A nanobody against a Bacteroidota cupin domain

The surface covered by the nanobody combined an exposed strand edge, neighbouring loops and a group of hydrophobic side chains bordered by charged ones. It belonged to a cupin type-2 domain-containing protein from unclassified Bacteroidota. All structures and binding effects described here were computed, and experiments might show something different.

Target sequence: MKIAGNIFNSSINQNDPSEVFDTLFDGSVKIERILSSGHTTPGGQWYDQPADEWVLLIQGSAKLLFAENEEVTLEAGDYIFIPAHQKHRVSYTSSEPSCIWLAIHGQLKNIFLQK

Starting nanobody: QVQLQESGGGLVMTGGSLRLSCAVSGRTSTVKAAAWFRQAPGKEREFVSGMLFDLEGKYSADSVKDRFTISRDKTKNTVYLQMNSLKPEDTAVYYCAAALGPDKWSGFREENVDYWGQGTQVTVSS

In silico complex, binder last:
Amino acid sequence: MKIAGNIFNSSINQNDPSEVFDTLFDGSVKIERILSSGHTTPGGQWYDQPADEWVLLIQGSAKLLFAENEEVTLEAGDYIFIPAHQKHRVSYTSSEPSCIWLAIHGQLKNIFLQK
Amino acid sequence: QVQLQESGGGLVMTGGSLRLSCAVSGRTSTVKAAAWFRQAPGKEREFVSGMLFDLEGKYSADSVKDRFTISRDKTKNTVYLQMNSLKPEDTAVYYCAAALGPDKWSGFREENVDYWGQGTQVTVSS
């Protein structure tokens, strides 16, 4: 057995203001690492995704807004389940320290229902 | 070298529907996201709807309030905007936009668009 990687290995390019997305696994579920630093969804835009998402904030702090103007604050170590088609957007991501996210996408309700 | 060609614009009555198309050609495999923006006379160009190709997630602007739906036909390399319940304030030039990188939580901003179409006019009359 060998180590596949380390989620703390950084590849942030200071000359590129975009978020960084790394695919860690792509199969029946998709696992990605997201690096963000001050990135937010522009006001008036909402994200709607076809798959369930389980997301963990490994480092930093962030805020998510949901369709009813419900705000959720995440600190490092917090995780949340976002069902498919739950509209949301990111209203805050910290820059010092920057945010490291682990996200799992898929038909996750089926996995949750297993015993 | 990606080219975008919009079509399907025109005149429509209030409450009507219209479907815009954006044909994507050139190095199409480099395109990771697409969006529609619009510009009314005397206004700044604004985001309408967009999608990420990999995750198939969609962004929508509050200003269109779920009346507009972006979609993609992968086999034709074509992106669509279905516009329903049209209002006079939807009158604008509609631009197709393409991006080479994903931008999941940053949404769509003009500065992150890599390629623009020439635009197609939509006019909604009362």

Numbering is sequential along each chain. In the starting model, binder Lys58, Ser60 and Asp62, from CDR2 and the adjoining framework, paired backbone to backbone with target Asp48, Trp46 and Gly44. Binder CDR3 reached across target Glu19 and Phe21 to Ile34, Val90 and Trp101. Each variant was built on and compared with the template, meaning the best design up to that point.

The predicted binding outlook for K104F was neutral, and the template was kept. In CDR3, binder Lys104 had rested against target Phe21 and Tyr47 and formed a salt bridge with Glu53. Phenylalanine gave up the bridge and the Tyr47 contact and only grazed Phe21, which binder Trp105 now touched. That new packing may have offset the losses.

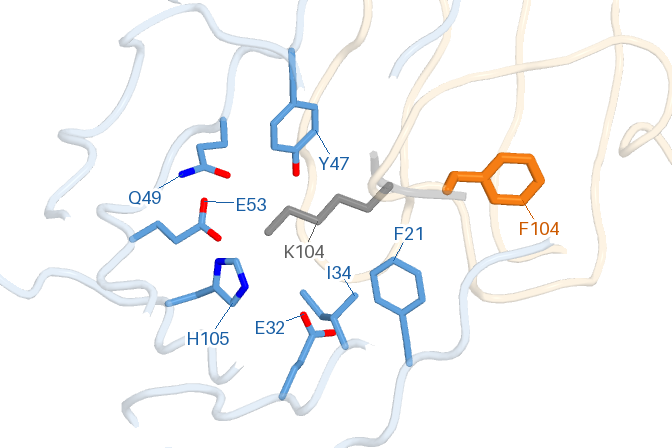
K104F near target Phe21, Tyr47 and Glu53, with the old side chain in gray, the new one in orange and target residues in blue. In every panel, a dashed line is a polar contact in that particular model; the description keeps to bonds found in a majority of the models.

When the binder carried Y59M, its predicted affinity fell, and the replacement was dropped. Binder Tyr59, in CDR2, had lain against target Thr41 and Tyr47. Methionine kept Tyr47 and reached Gln45 and Trp46 but left Thr41. A flexible chain was perhaps a poor substitute for a flat ring spanning the target's loop and strand.

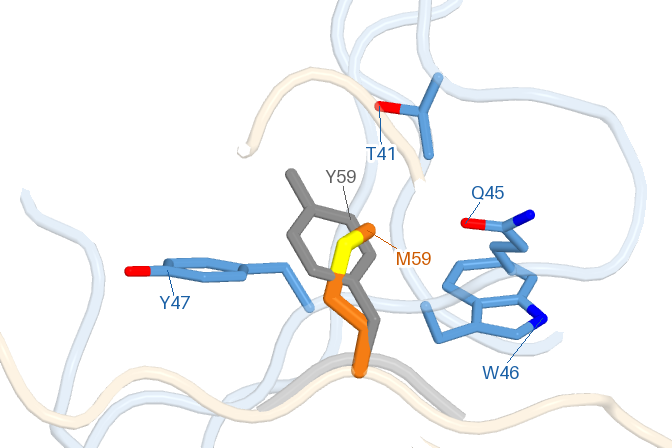
Y59M beside target Thr41, Gln45, Trp46 and Tyr47.

The binder was altered by L52Y, and its modelled grip loosened greatly. Leu52 of CDR2 had sat against target Tyr47, whereas the variant could not be placed reliably on the target. The larger, stiffer tyrosine may not have fitted that space, although there were no dependable contacts to confirm this. Leucine stayed.

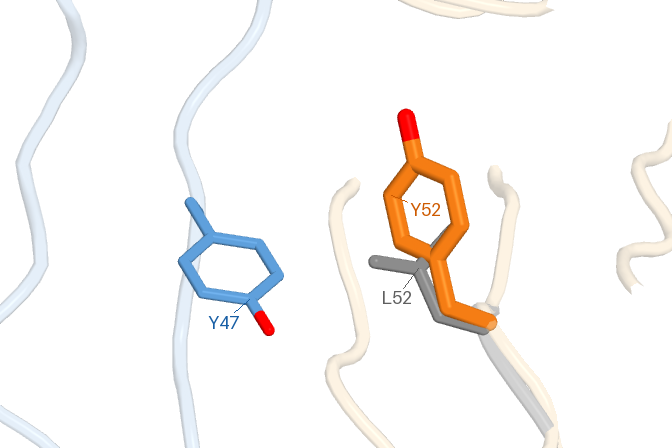
L52Y laid onto the template's pose, next to target Tyr47.

Upon Y59F, the complex was predicted to form more readily, and this variant became the template. Binder Phe59 met target Thr41 and Tyr47 just as tyrosine had, while binder Leu55 lost touch with target Lys30. These contacts did not explain the gain. Possibly the ring did the useful work, and the hydroxyl had cost something to remove from water without finding a partner on the target.

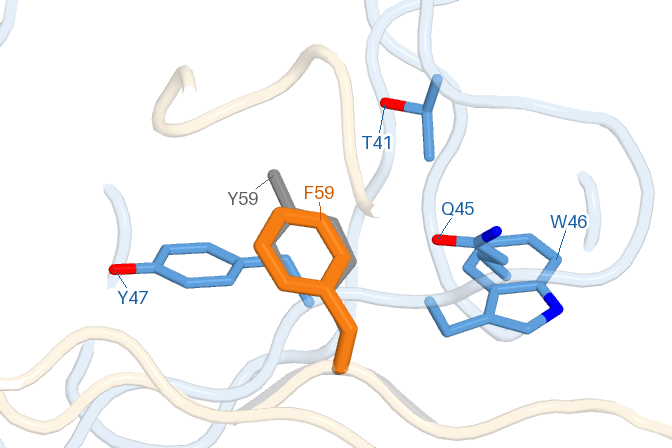
Y59F with target Thr41, Gln45, Trp46 and Tyr47.

For S106K, the computed outlook was about even, so serine was retained. Binder Ser106, in CDR3, had hydrogen bonded to target Glu19. Lysine made a backbone hydrogen bond with Glu19 and another hydrogen bond with target Ser18, while binder Trp105 lost a contact it had in the template with target His88. The exchange of polar contacts apparently brought no net benefit, despite the added positive charge near a glutamate.

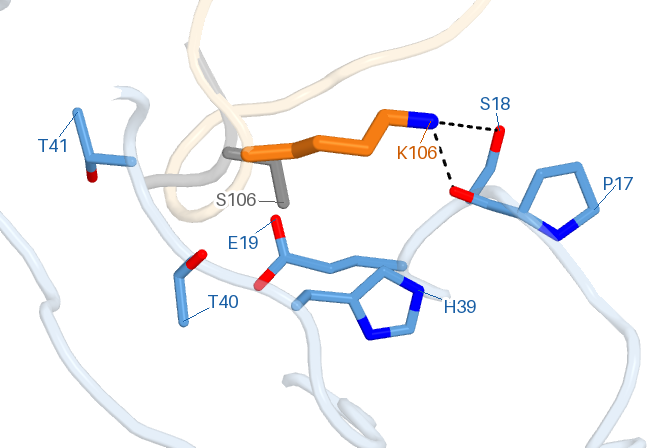
S106K near target Ser18, Glu19 and His39.

With F59E in the binder, expected affinity dropped sharply, and the template stood. The CDR2 ring that had covered target Thr41 and Tyr47 was gone, and no trustworthy binding arrangement emerged. A carboxylate is costly to bury and offers little nonpolar surface, which probably made it unsuitable for this patch.

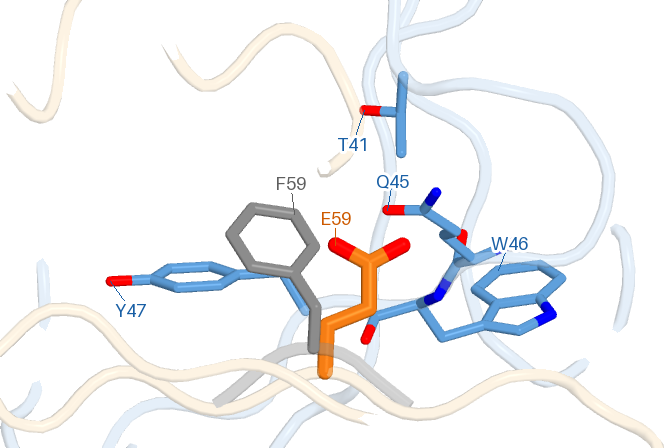
F59E superimposed on the template's pose, with target Thr41 and Tyr47.

The replacement K58L left the modelled grip much as it was and was not adopted. Lysine and leucine at this CDR2 position made the same backbone-to-backbone hydrogen bond with target Asp48, and binder Leu55 regained its contact with target Lys30. Because the bond ran through the main chain, the side chain could plausibly change at little cost.

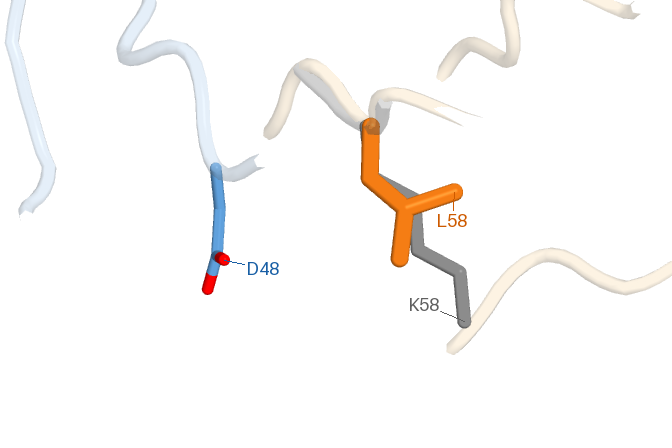
K58L opposite target Asp48.

After W105F, the complex was computed to form more readily, and the replacement joined Y59F in the template. In the preceding template, Trp105 of CDR3 had sat differently than at the start, touching target Val55, Leu64, His88, Val90 and Trp101 and hydrogen bonding to His88. Phenylalanine kept Val90 and Trp101 and traded the others for Glu19, Ile34, Ser36, His39 and Thr93. Its backbone bonds to target Glu19 and Thr41 persisted.

Elsewhere, binder Lys104 gained a backbone hydrogen bond to target Glu19, and binder Asp54 no longer lay near the like charge of target Asp26. The smaller ring seemed to fit this largely hydrophobic pocket better, perhaps letting the surrounding loop settle too.

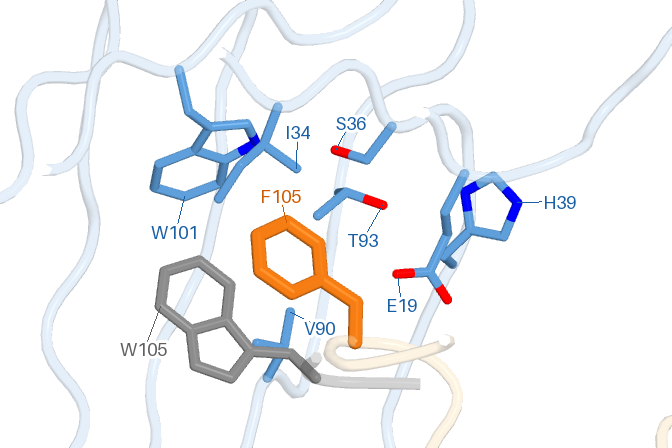
W105F among target Ile34, Ser36, His39, Val90, Thr93 and Trp101.

The predicted outlook for F59L was strongly negative, and phenylalanine remained. Leucine at this CDR2 site held on to target Tyr47 but exchanged Thr41 for Trp46. In CDR3, binder Phe105 lost target Thr93, and binder Ser106 lost a hydrogen bond to target Glu19. As with methionine, hydrophobicity alone appeared insufficient without a ring that reached Thr41.

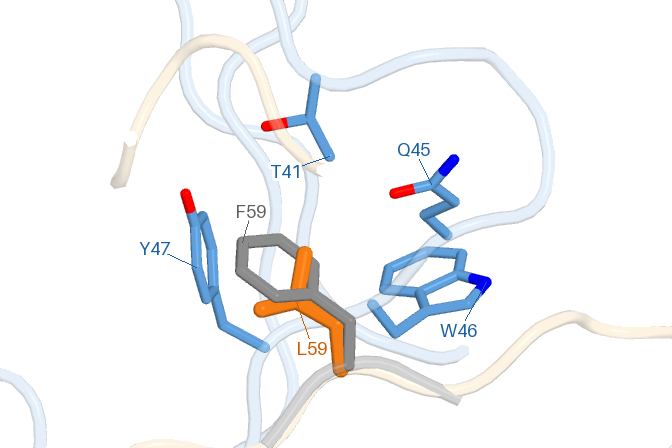
F59L alongside target Thr41, Trp46 and Tyr47.

Once the binder carried E56Y, its computed affinity fell steeply, and the variant was set aside. Binder Glu56, in CDR2, had only brushed target Pro50, and tyrosine did the same. The contacts offered no explanation for so large a loss.

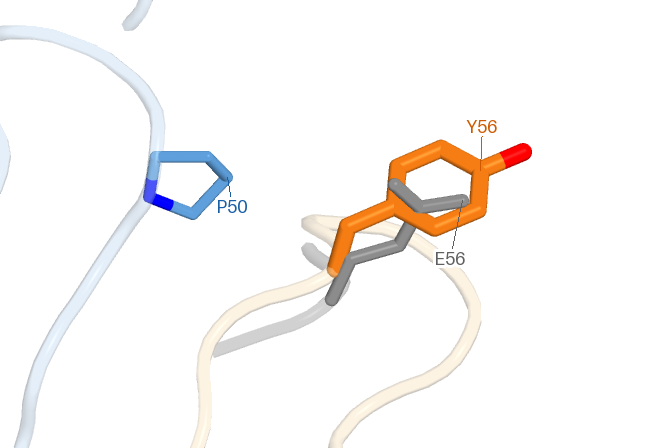
E56Y near target Pro50.

Altering the binder by G107D greatly weakened its predicted hold, so glycine was kept. Gly107 of CDR3 had made only glancing contact with target Pro42 and Gln45, and the aspartate variant had no dependable placement. Glycine fits tight spaces and allows backbone angles that other residues resist, and the loop may have needed either property here.

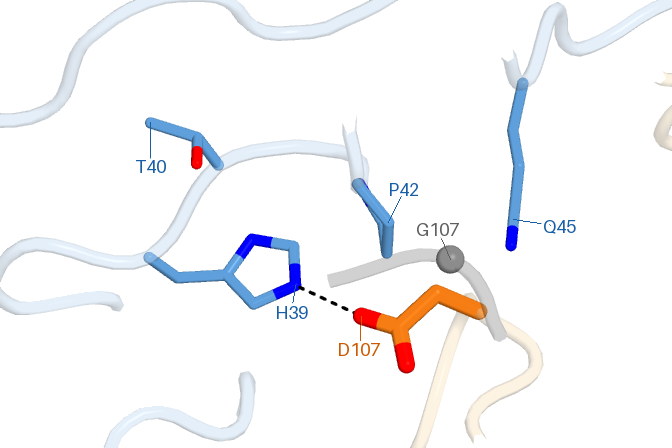
G107D laid onto the template's pose, near target Pro42 and Gln45.

Upon F108W, the complex was expected to form about as readily, and the template did not change. Binder Phe108, in CDR3, had engaged target Gln45 through a backbone hydrogen bond, which tryptophan preserved. The larger ring found no additional packing on the target, consistent with the even result.

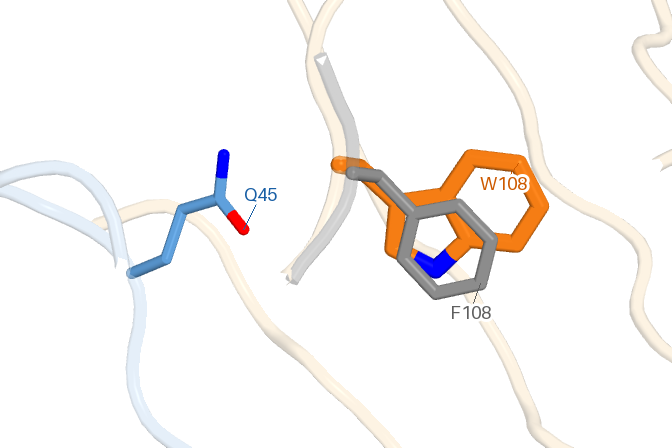
F108W beside target Gln45.

For G57Y, the modelled binding outlook was very poor, and the replacement was discarded. Binder Gly57, in CDR2, had skimmed the target stretch from Tyr47 to Pro50. With tyrosine, the complex could not be modelled with confidence. A bulky ring here may have obstructed the close approach needed for the adjacent backbone pairing.

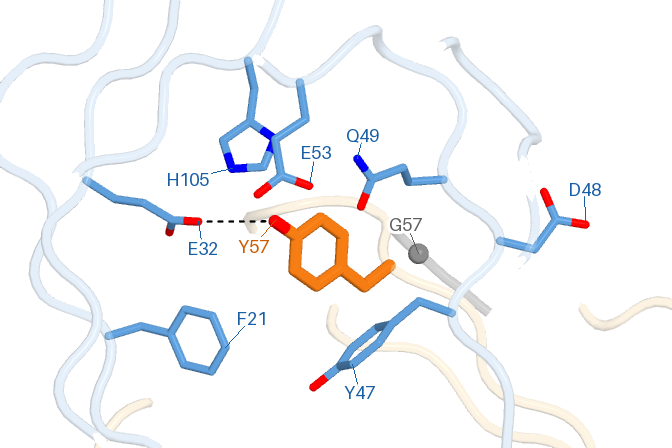
G57Y overlaid on the template's pose, with target Tyr47, Asp48 and Gln49.

When the binder carried D103R, its predicted affinity rose, and the replacement entered the template alongside Y59F and W105F. Asp103 of CDR3 had placed a negative charge near target Glu19. Arginine touched Glu19 and Phe21 only lightly and made no salt bridge, so the benefit probably came from relief of repulsion, perhaps with some longer-range attraction. The gain held even though binder Asp62 now lay close to the similarly charged target Glu68.

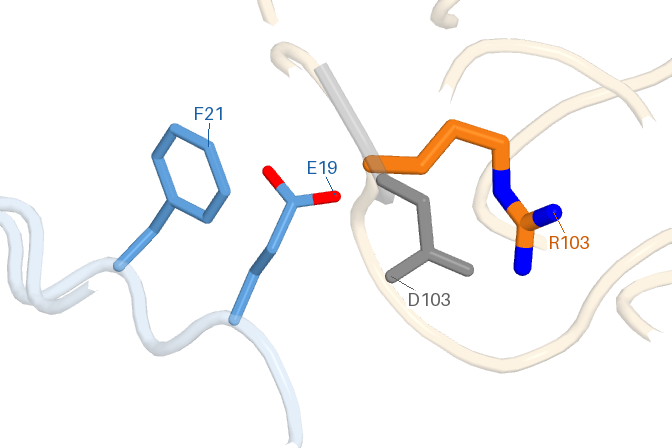
D103R next to target Glu19 and Phe21.

The binder was altered by F105P, which loosened its computed grip and was not retained. Proline at this CDR3 position still touched target Glu19 and Val90 and kept the backbone bonds to Thr41, but it lost the phenyl ring's contacts with Ile34, Ser36, His39, Thr93 and Trp101. Binder residues 104 and 105 both lost their backbone bonds to Glu19. Proline is short and lacks an amide hydrogen, so poorer filling and bonding likely outweighed the separation of binder Asp62 from target Glu68.

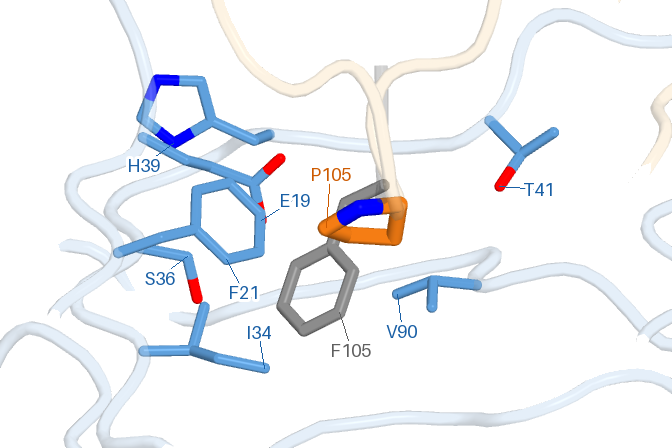
F105P among target Glu19, Ile34, Thr41 and Val90.

Following P102M, the complex was predicted to form about as readily as before, and proline stayed. Both residues at this CDR3 position leaned on target Phe21. Binder Asp62 was no longer close to target Glu68, but neither that shift nor the longer side chain brought a clear advantage.

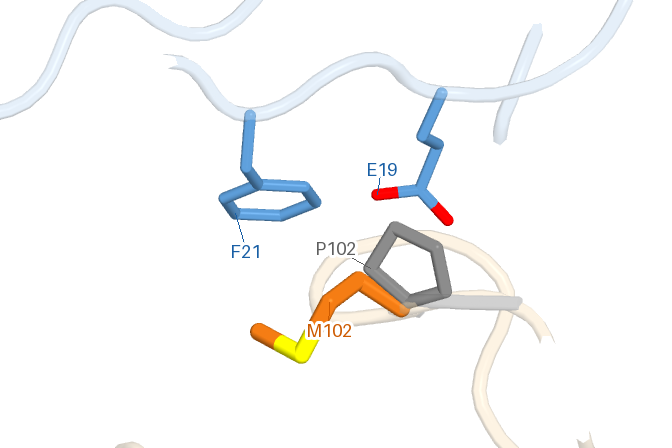
P102M with target Glu19 and Phe21.

The computed outlook for G57L was strongly negative, and the template was kept. Where the CDR2 glycine had passed lightly over target residues 47 to 50, leucine pressed against Gln49. Binder Leu55 regained target Lys30, but binder Leu52 lost target Tyr47 and binder Phe59 lost target Thr41. Together with the tyrosine result, this suggested that bulk at position 57 displaced more valuable packing nearby.

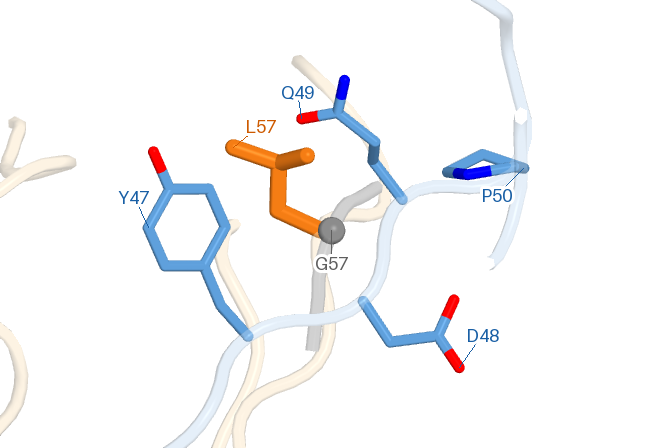
G57L beside target Tyr47, Asp48, Gln49 and Pro50.

The best design overall was Y59F+D103R+W105F. It was predicted to bind far better than the starting nanobody, and its interface was modelled with confidence.

Final nanobody: QVQLQESGGGLVMTGGSLRLSCAVSGRTSTVKAAAWFRQAPGKEREFVSGMLFDLEGKFSADSVKDRFTISRDKTKNTVYLQMNSLKPEDTAVYYCAAALGPRKFSGFREENVDYWGQGTQVTVSS

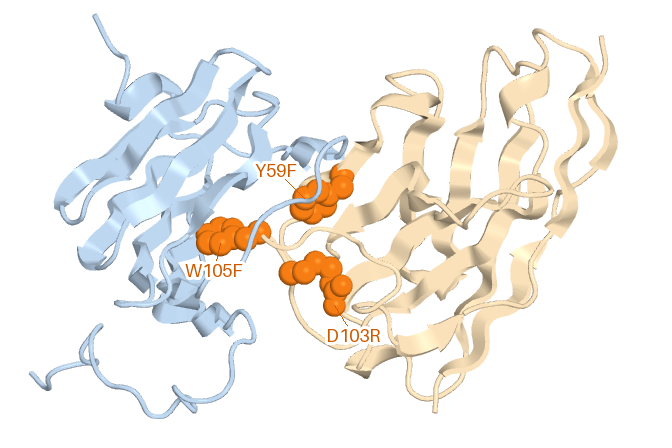
The whole final complex, with the target in pale blue, the binder in pale orange and the side chains that differ from the start as orange spheres.

The predictions favored a binder anchored by two phenyl rings. At binder position 105, phenylalanine suited the pocket around target Ile34, Val90 and Trp101 better than tryptophan or proline, with backbone bonds to Glu19 and Thr41 alongside. At binder position 59, phenylalanine across target Thr41 and Tyr47 did better than tyrosine, while methionine, leucine and glutamate were all unfavorable. Near target Glu19, binder position 103 did better with arginine than with a negatively charged aspartate.

Around those anchors, the favored design kept its backbone pairing with target Gly44, Trp46 and Asp48, along with binder Leu52, Glu56 and the glycines at 57 and 107. The single replacements tried at binder positions 58, 102, 104, 106 and 108 were tolerated without clear gain. The changes to avoid, by these predictions, were removing either aromatic anchor, putting tyrosine at 52 or 56, adding bulk at 57 and placing aspartate at 107.